Q: Which surface of the target does this antibody Fv cover?

A: A helical stretch and nearby loops of an endonuclease from a Thermoproteota archaeon. All structures and binding effects here are predictions, not measurements.

Q: The target is: MEIKEKGKKYERELVELLKKYGWHSRRIPASLLDVIATKNDRIAVFEVKFTKEEKIKILKEQVANLYDWLSFFSYYPKKEAIIAVKFKRKGWKFINVKEIKDYSISCDMINTWIPWE

The starting heavy chain (HC) and light chain (LC), each numbered sequentially, are: VH: EVQLQESGPSLVKPSQTLSLTCSVTGDSRSLFSWSWIRKFPGNKLEYMGYIFGKIFQYYHPSLKSRISITRDTSKNQHYLQLSSVTTEDTATYYCANLRYDYWGEGTLVTVSA VL: DIVLTQSPATLSVTPGDSVSLSCRASQSLDLELHWYQQKSHESPRLLIKYGTFLLSGIPSRFSGSGSGTDFTLSINSVETEDFGMYFCQQNSTDPKTFGGGTKLEIK

In silico complex, binder last:
């Protein structure tokens, strides 16, 4: 309930963060994909989550959805599927999801993707 | 719930343009990708191309000079045009939304003098 | 172009047999390999995405394995409705390509 109401705010926040680090980025409204961004020969697609908890579960169906979107961009040599979680008062975590499986993402995990690289 | 159906001629002469229509019924508001696939005699499948909203299009390189995929949003239809056909273009043609695995029934088009 | 080589071309079995269908790619696909079924006079039906992801509504006797260049579709205890063509398909590199197919037929 609260996560759904705040999703658009955090999607916009992520877009601005990505632009700060040289990405061309935007939201795709009225779709199942939250954010897309490109930089040079890279394209990244994002599922954006917000939580008050210290961990959140991401289902394999959501991961498959990211790869479904990437399939339209096979001409990019570097394609990345990213879960971006804003943890309340603890900042962003970015996980590059390379397997179609369930993930448990916690606020204390090491990022496996970062916007400034 | 969503249904796709191809329509158009079943016989086309060499050098003519093959024109097919894909009609979409049901709630298609979440459907952004419109693909065409064909199956040749001998069960060989070819991914011909797609359009994605008004943003992207992709055509198989071997077809790029002859193919056009377009959409009429008001009629909820999308179209395949393939110009300068030869007998090598004889195939069953499918329209599809591959994201949700929606396929038309397919339509056999024969190119013959 | 990425060539997908499916083997065997034809596989004749009795209902109840368990089978494996091979798809080999000319270069690494990572996860970008999908499996379709097509029965006579029907449109293709997606069974498995990304090598291993079984779609909702597909019977659990179907499974996929592999990554990189070698992929396998397995059917545990073939049923009569499973006979037909099976195609692998890659989205890793344009042009997107299909394998030549494996025909699964009754012995």
């Amino acid at each position: 309930m609260e996560i759904k109401e705040k999703g658009k705010k955090y999607e916009r926040e992520l877009v601005e963060l990505l632009k700060k680090y040289g990405w061309h980025s935007r939201r795709i409204p009225a779709s199942l994909l939250d954010v897309i961004a490109t930089k040079n020969d890279r394209i990244a697609v994002f599922e954006v989550k917000f939580t008050k908890e210290e961990k959140i579960k991401i289902l394999k169906e959501q991961v498959a959805n990211l790869y479904d979107w990437l399939s339209f961009f096979s001409y990019y040599p570097k394609k990345e599927a990213i879960i971006a979680v804003k943890f309340k008062r603890k900042g962003w975590k970015f996980i590059n999801v390379k397997e179609i499986k369930d993930y448990s993402i916690s606020c204390d995990m090491i990022n496996t993707w970062i916007p400034w690289e | 719930e969503v249904q796709l159906q191809e329509s158009g001629p079943s016989l086309v002469k060499p050098s003519q343009t093959l024109s097919l229509t894909c009609s979409v019924t049901g709630d298609s508001r979440s459907l952004f990708s419109w693909s065409w696939i064909r199956k040749f005699p001998g069960n060989k499948l070819e991914y011909m191309g797609y359009i994605f909203g008004k943003i992207f299009q992709y055509y198989h390189p071997s077809l790029k000079s002859r193919i056009s995929i377009t959409r009429d949003t008001s009629k909820n239809q999308h179209y395949l045009q393939l110009s300068s056909v030869t007998t090598e273009d004889t195939a069953t043609y499918y329209c599809a939304n591959l994201r949700y695995d929606y396929w038309g029934e397919g339509t056999l088009v024969t190119v013959s003098a | 172009d990425i060539v997908l080589t499916q083997s065997p071309a034809t596989l004749s079995v009795t209902p109840g047999d368990s089978v494996s269908l091979s798809c080999r790619a000319s270069q690494s696909l990572d996860l970008e390999l999908h499996w379709y079924q097509q029965k006579s006079h029907e449109s293709p039906r997606l069974l498995i995405k990304y090598g291993t992801f079984l779609l909702s509504g597909i019977p659990s006797r179907f499974s996929g394995s592999g990554s990189g260049t070698d992929f396998t579709l397995s059917i545990n205890s073939v049923e009569t409705e499973d006979f037909g063509m099976y195609f692998c398909q890659q989205n890793s590199t344009d042009p997107k390509t299909f394998g030549g197919g494996t025909k699964l037929e009754i012995k």

What does HC Phe52 to Leu do?

A: The starting pose is too uncertain to assign Phe52 contacts. Computed binding goes up, making this the parent sequence. Leucine rests against target Trp69 and Phe72, probably fitting these rings better.

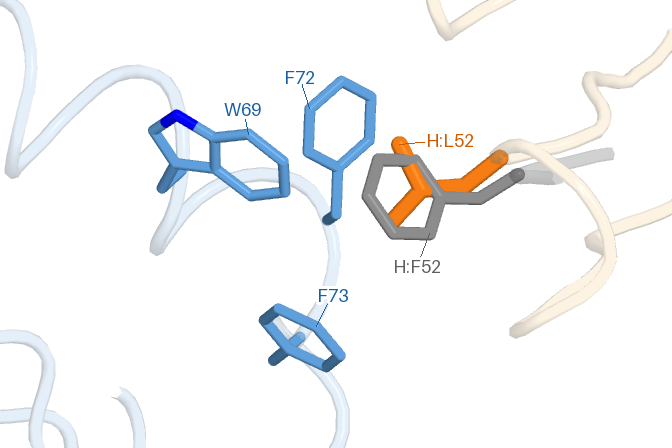
HC Phe52 to Leu near target Trp69, Phe72 and Phe73, with the old side chain gray, the new orange and target residues blue. Here and below, any dashes link polar atoms that lie close in one sampled model; the description keeps to bonds found in a majority of the models.

Q: And HC Arg99 to Ser?

A: Arg99 hydrogen-bonds to target Asn65. The candidate ranks about level, so arginine stays. Serine bonds to target Asp68 instead, and gains and losses elsewhere may cancel.

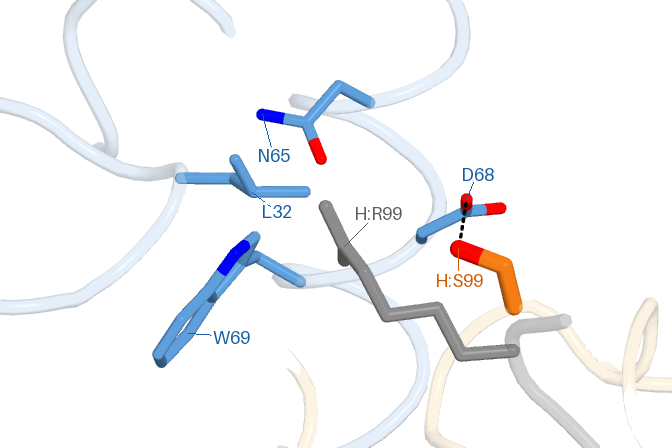
HC Arg99 to Ser near target Asn65, Asp68 and Trp69.

Q: HC Tyr100 to Val?

A: Tyr100 only grazes target Leu32. Computed binding hardly moves, and tyrosine remains. Valine finds no lasting contact, suggesting the ring contributes little at this stage.

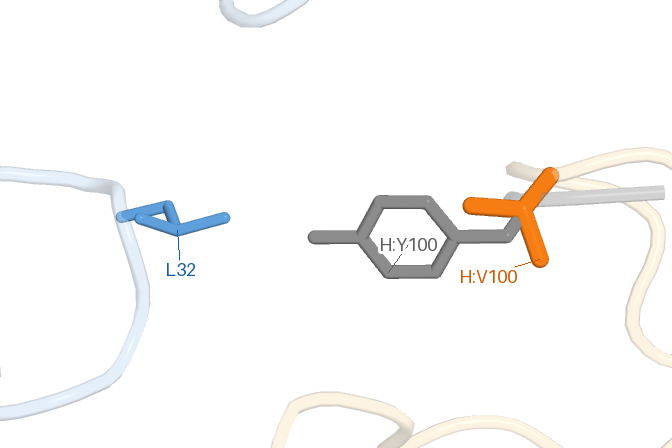
HC Tyr100 to Val near target Leu32.

Q: What about LC Asp94 to Glu?

A: Asp94 hydrogen-bonds to target Ser74. The ranking holds steady, so aspartate stays. The longer glutamate leans on target Tyr75, apparently an even trade.

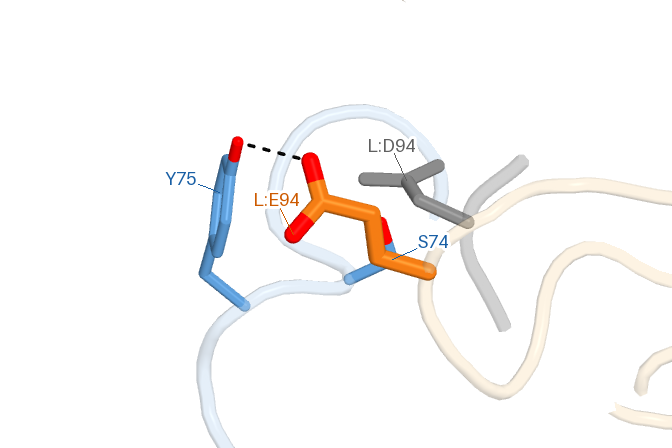
LC Asp94 to Glu near target Ser74 and Tyr75.

Q: LC Asn91 to Ser?

A: Asn91 lies against target Ser71. This candidate ranks higher and is carried forward. Serine's backbone hydrogen-bonds to target Ser74 and Lys79, and LC Glu32 gains a salt bridge to Lys79, although two other bonds to Ser74 disappear. A smaller side chain may let the loop settle closer.

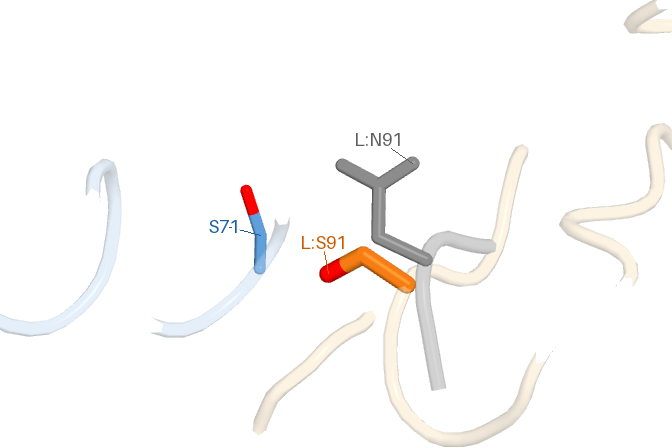
LC Asn91 to Ser near target Ser71.

Q: What if LC Ser91 changes to Glu?

A: Serine has those backbone bonds to Ser74 and Lys79. Computed binding goes down, so serine stays. Glutamate touches target Ser71 and keeps the Ser74 bond, but the Lys79 bond and salt bridge vanish, perhaps through crowding.

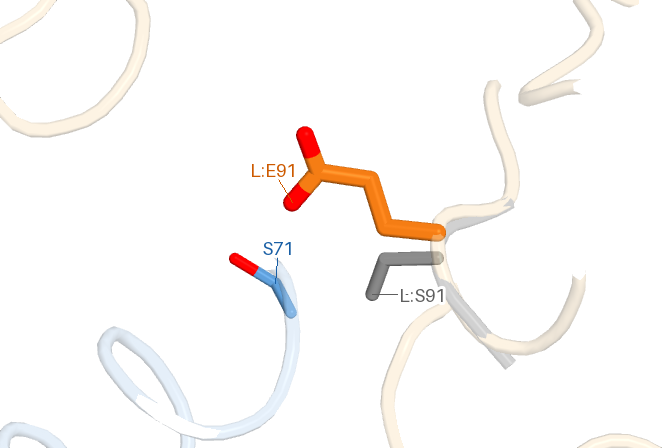
LC Ser91 to Glu near target Ser71.

Q: LC Lys96 to His?

A: Lys96 touches target Ser71 and hydrogen-bonds to its backbone. The rank is much the same, and lysine remains. Histidine preserves both interactions and adds a bond to target Ser74, without evident benefit.

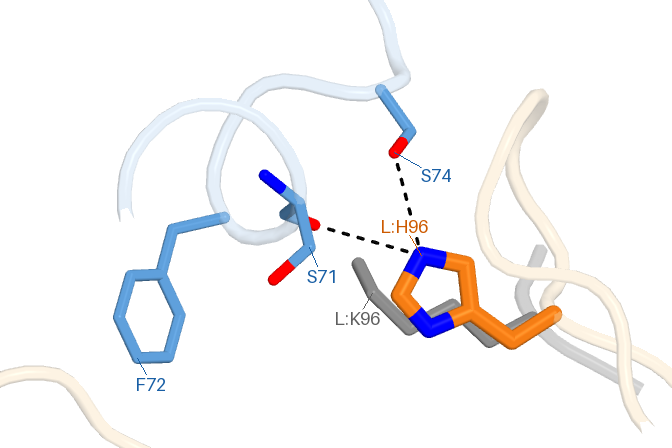
LC Lys96 to His near target Ser71, Phe72 and Ser74.

Q: How about LC Ser91 to Trp with LC Asp94 to Gln?

A: Both old residues bond to target Ser74 through their backbones, and Ser91 also to Lys79. The pair ranks lower and is dropped. Tryptophan rests on target Ser71, glutamine barely reaches the surface, and those bonds are gone. Bulk at 91 is a plausible cause, but neither change is isolated.

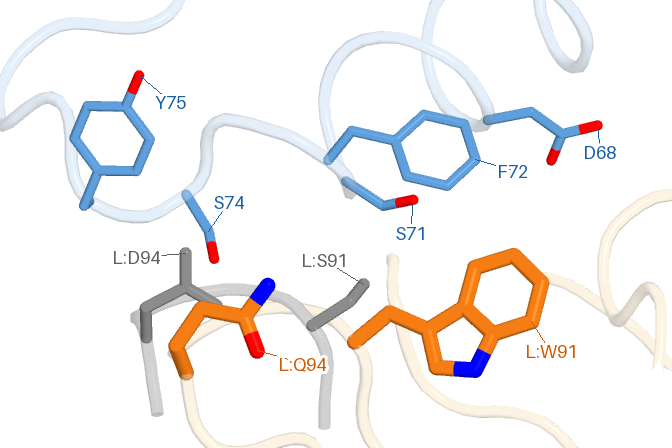
LC Ser91 to Trp and Asp94 to Gln near target Ser71, Phe72 and Ser74.

Q: HC Tyr50 to Lys?

A: Tyr50 presses against target Phe72 and hydrogen-bonds to its backbone. Down goes computed binding, so tyrosine stays. Lysine makes both contacts too, leaving the drop largely unexplained; a ring may suit Phe72 better than a flexible, charged chain.

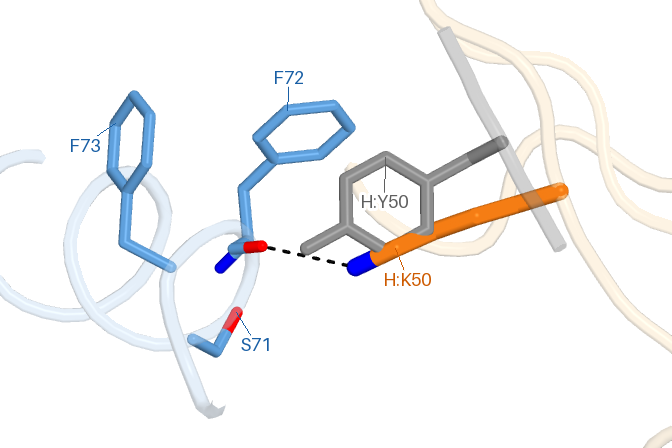
HC Tyr50 to Lys near target Ser71, Phe72 and Phe73.

Q: And HC Phe56 to Glu?

A: Phe56 just brushes target Phe72 and Tyr75. The candidate ranks higher, becoming the parent sequence. Glutamate lies against target Phe73 and Tyr75 and hydrogen-bonds to the latter, while HC Ile55 reaches target Ile28 and Phe73. A polar tip probably suits Tyr75's hydroxyl.

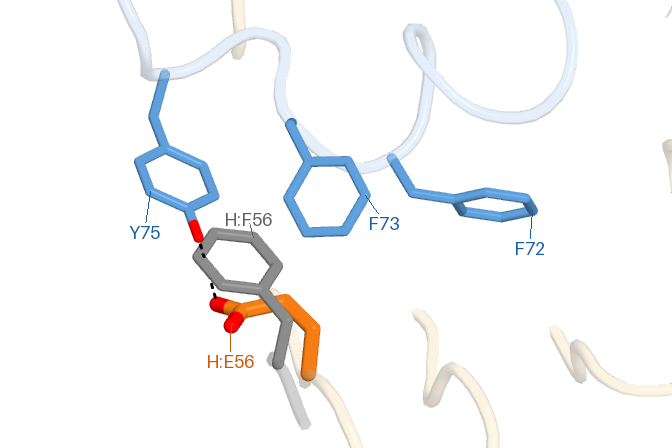
HC Phe56 to Glu near target Phe72, Phe73 and Tyr75.

Q: What happens with HC Tyr50 to Phe, HC Glu56 to Gln and LC Leu31 to Phe?

A: Tyr50 and Glu56 make the contacts just described, and Leu31 touches target Tyr67 and Ile100. Computed binding goes up, and all three are kept. Phe50 stays on Phe72 without the hydrogen bond, Gln56 still bonds to Tyr75, and Phe31 keeps leucine's partners. The larger ring may cover them better, but some LC polar contacts are lost, and no change can be credited alone.

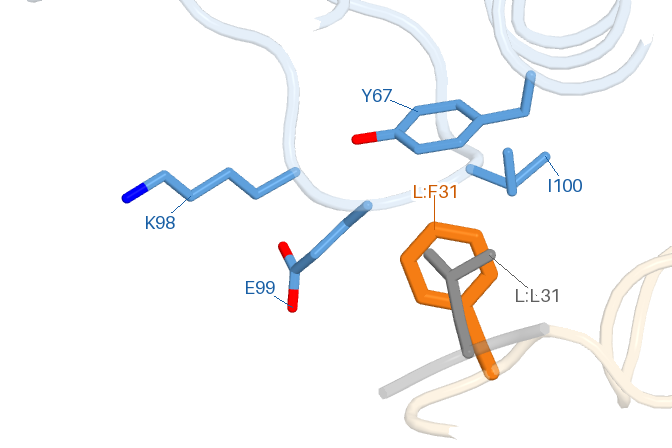
LC Leu31 to Phe near target Tyr67, Lys98 and Ile100.

Q: HC Leu98 to Gly?

A: Leu98 has no consistent target contact. The candidate ranks roughly alongside the parent sequence, which stands. Glycine merely skims target Phe72, so this position seems to contribute little directly.

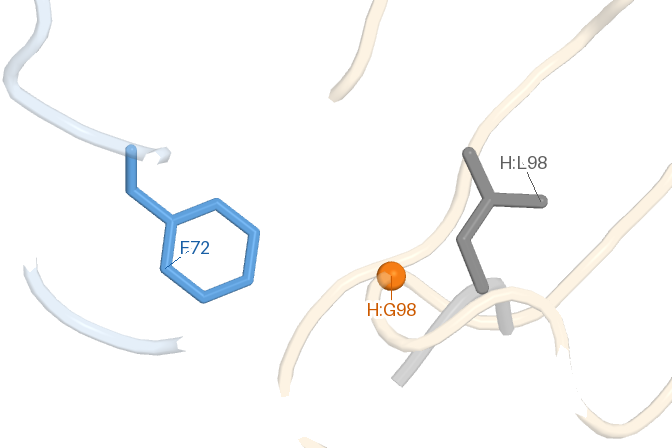
HC Leu98 to Gly near target Phe72.

Q: HC Ser30 to Tyr, together with HC Phe50 back to Tyr?

A: Ser30 scarcely meets target Ala30, while Phe50 sits against target Phe72. Together the changes raise computed binding and are adopted. Tyr30 and HC Arg29 now contact target Leu32, and Tyr50 regains its bond to Phe72's backbone. Wider nonpolar coverage, the restored bond or both could be responsible.

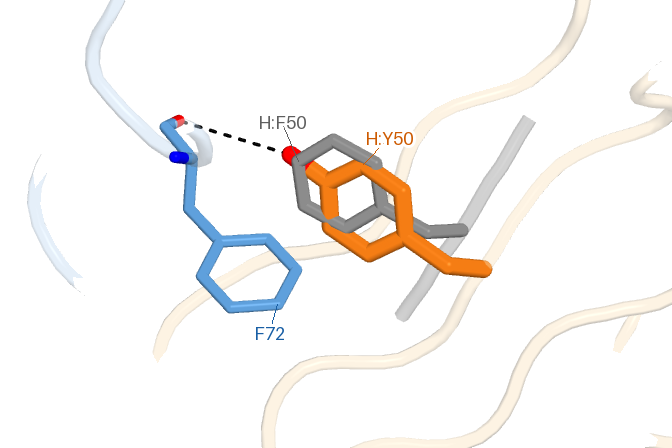
HC Phe50 to Tyr near target Phe72.

Q: What about HC Arg29 to Asn, Tyr30 to Lys and Leu52 to Glu?

A: Arg29 and Tyr30 cover target Leu32, and Leu52 nestles among target Trp69, Phe72 and Phe73. This candidate ranks far lower and is discarded. Asn29 and Lys30 hold no stable contact, Glu52 barely meets Phe72, and HC Ile55 and Gln56 lose Phe73. Uncovering Leu32 and placing charge among aromatic rings both look costly, though their shares are unknown.

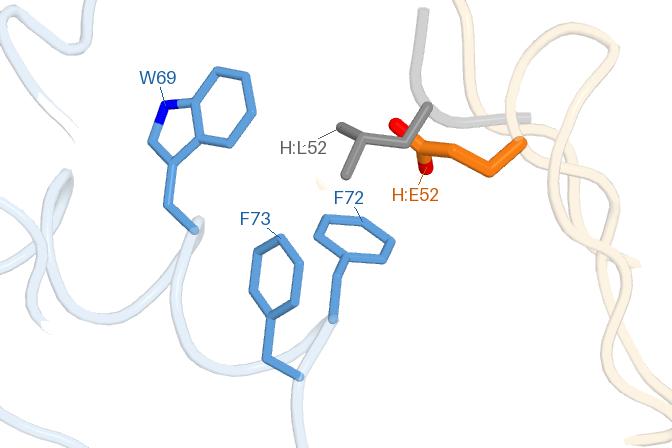
HC Leu52 to Glu near target Trp69, Phe72 and Phe73.

Q: HC Phe32 to Tyr?

A: Phe32 contacts target Ile28, Ser31 and Trp69. Computed binding is essentially unchanged, so phenylalanine stays. Tyrosine keeps the same partners, its hydroxyl apparently adding nothing.

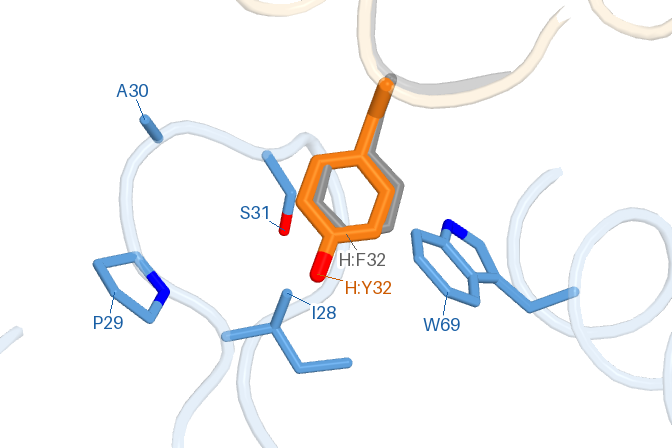
HC Phe32 to Tyr near target Ile28, Ser31 and Trp69.

Q: Which design ranks best overall?

A: The one with HC Tyr30, Leu52 and Gln56 and LC Phe31 and Ser91, retaining the original HC Tyr50. It ranks far above the start, with a confidently predicted interface.

Its sequence is: VH: EVQLQESGPSLVKPSQTLSLTCSVTGDSRYLFSWSWIRKFPGNKLEYMGYILGKIQQYYHPSLKSRISITRDTSKNQHYLQLSSVTTEDTATYYCANLRYDYWGEGTLVTVSA VL: DIVLTQSPATLSVTPGDSVSLSCRASQSLDFELHWYQQKSHESPRLLIKYGTFLLSGIPSRFSGSGSGTDFTLSINSVETEDFGMYFCQQSSTDPKTFGGGTKLEIK

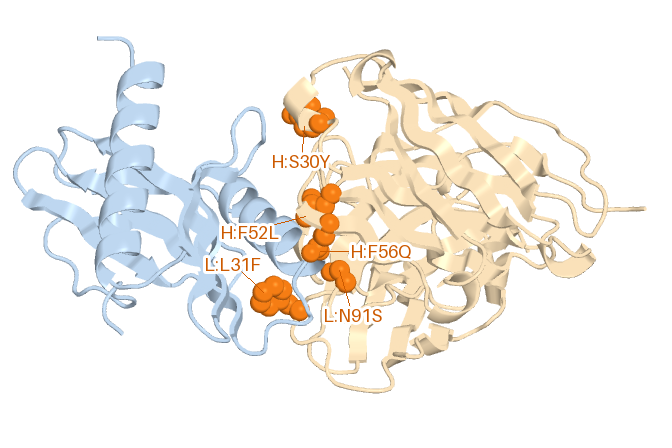
The final complex, with the target pale blue, the binder pale orange and side chains differing from the start as orange spheres.

Q: What does this target want from a binder?

A: The predictions favor nonpolar cover for target Trp69, Phe72 and Phe73: leucine at HC 52, flanked by rings at HC 32 and 50. HC Arg29 and Tyr30 cover target Leu32, while LC Phe31, Tyr50 and Phe53 cover the patch around target Ala64, Tyr67 and Ile100, although these are not tested singly.

Polar partners complete the modelled interface: glutamate or glutamine at HC 56 for target Tyr75, and LC Lys49 and Tyr50 for target Asp68. LC 91 does best small, as serine.

The predictions disfavor larger side chains at LC 91, lysine at HC 50, and replacing HC 29, 30 and 52 together with polar or charged residues that abandon the hydrophobic surface.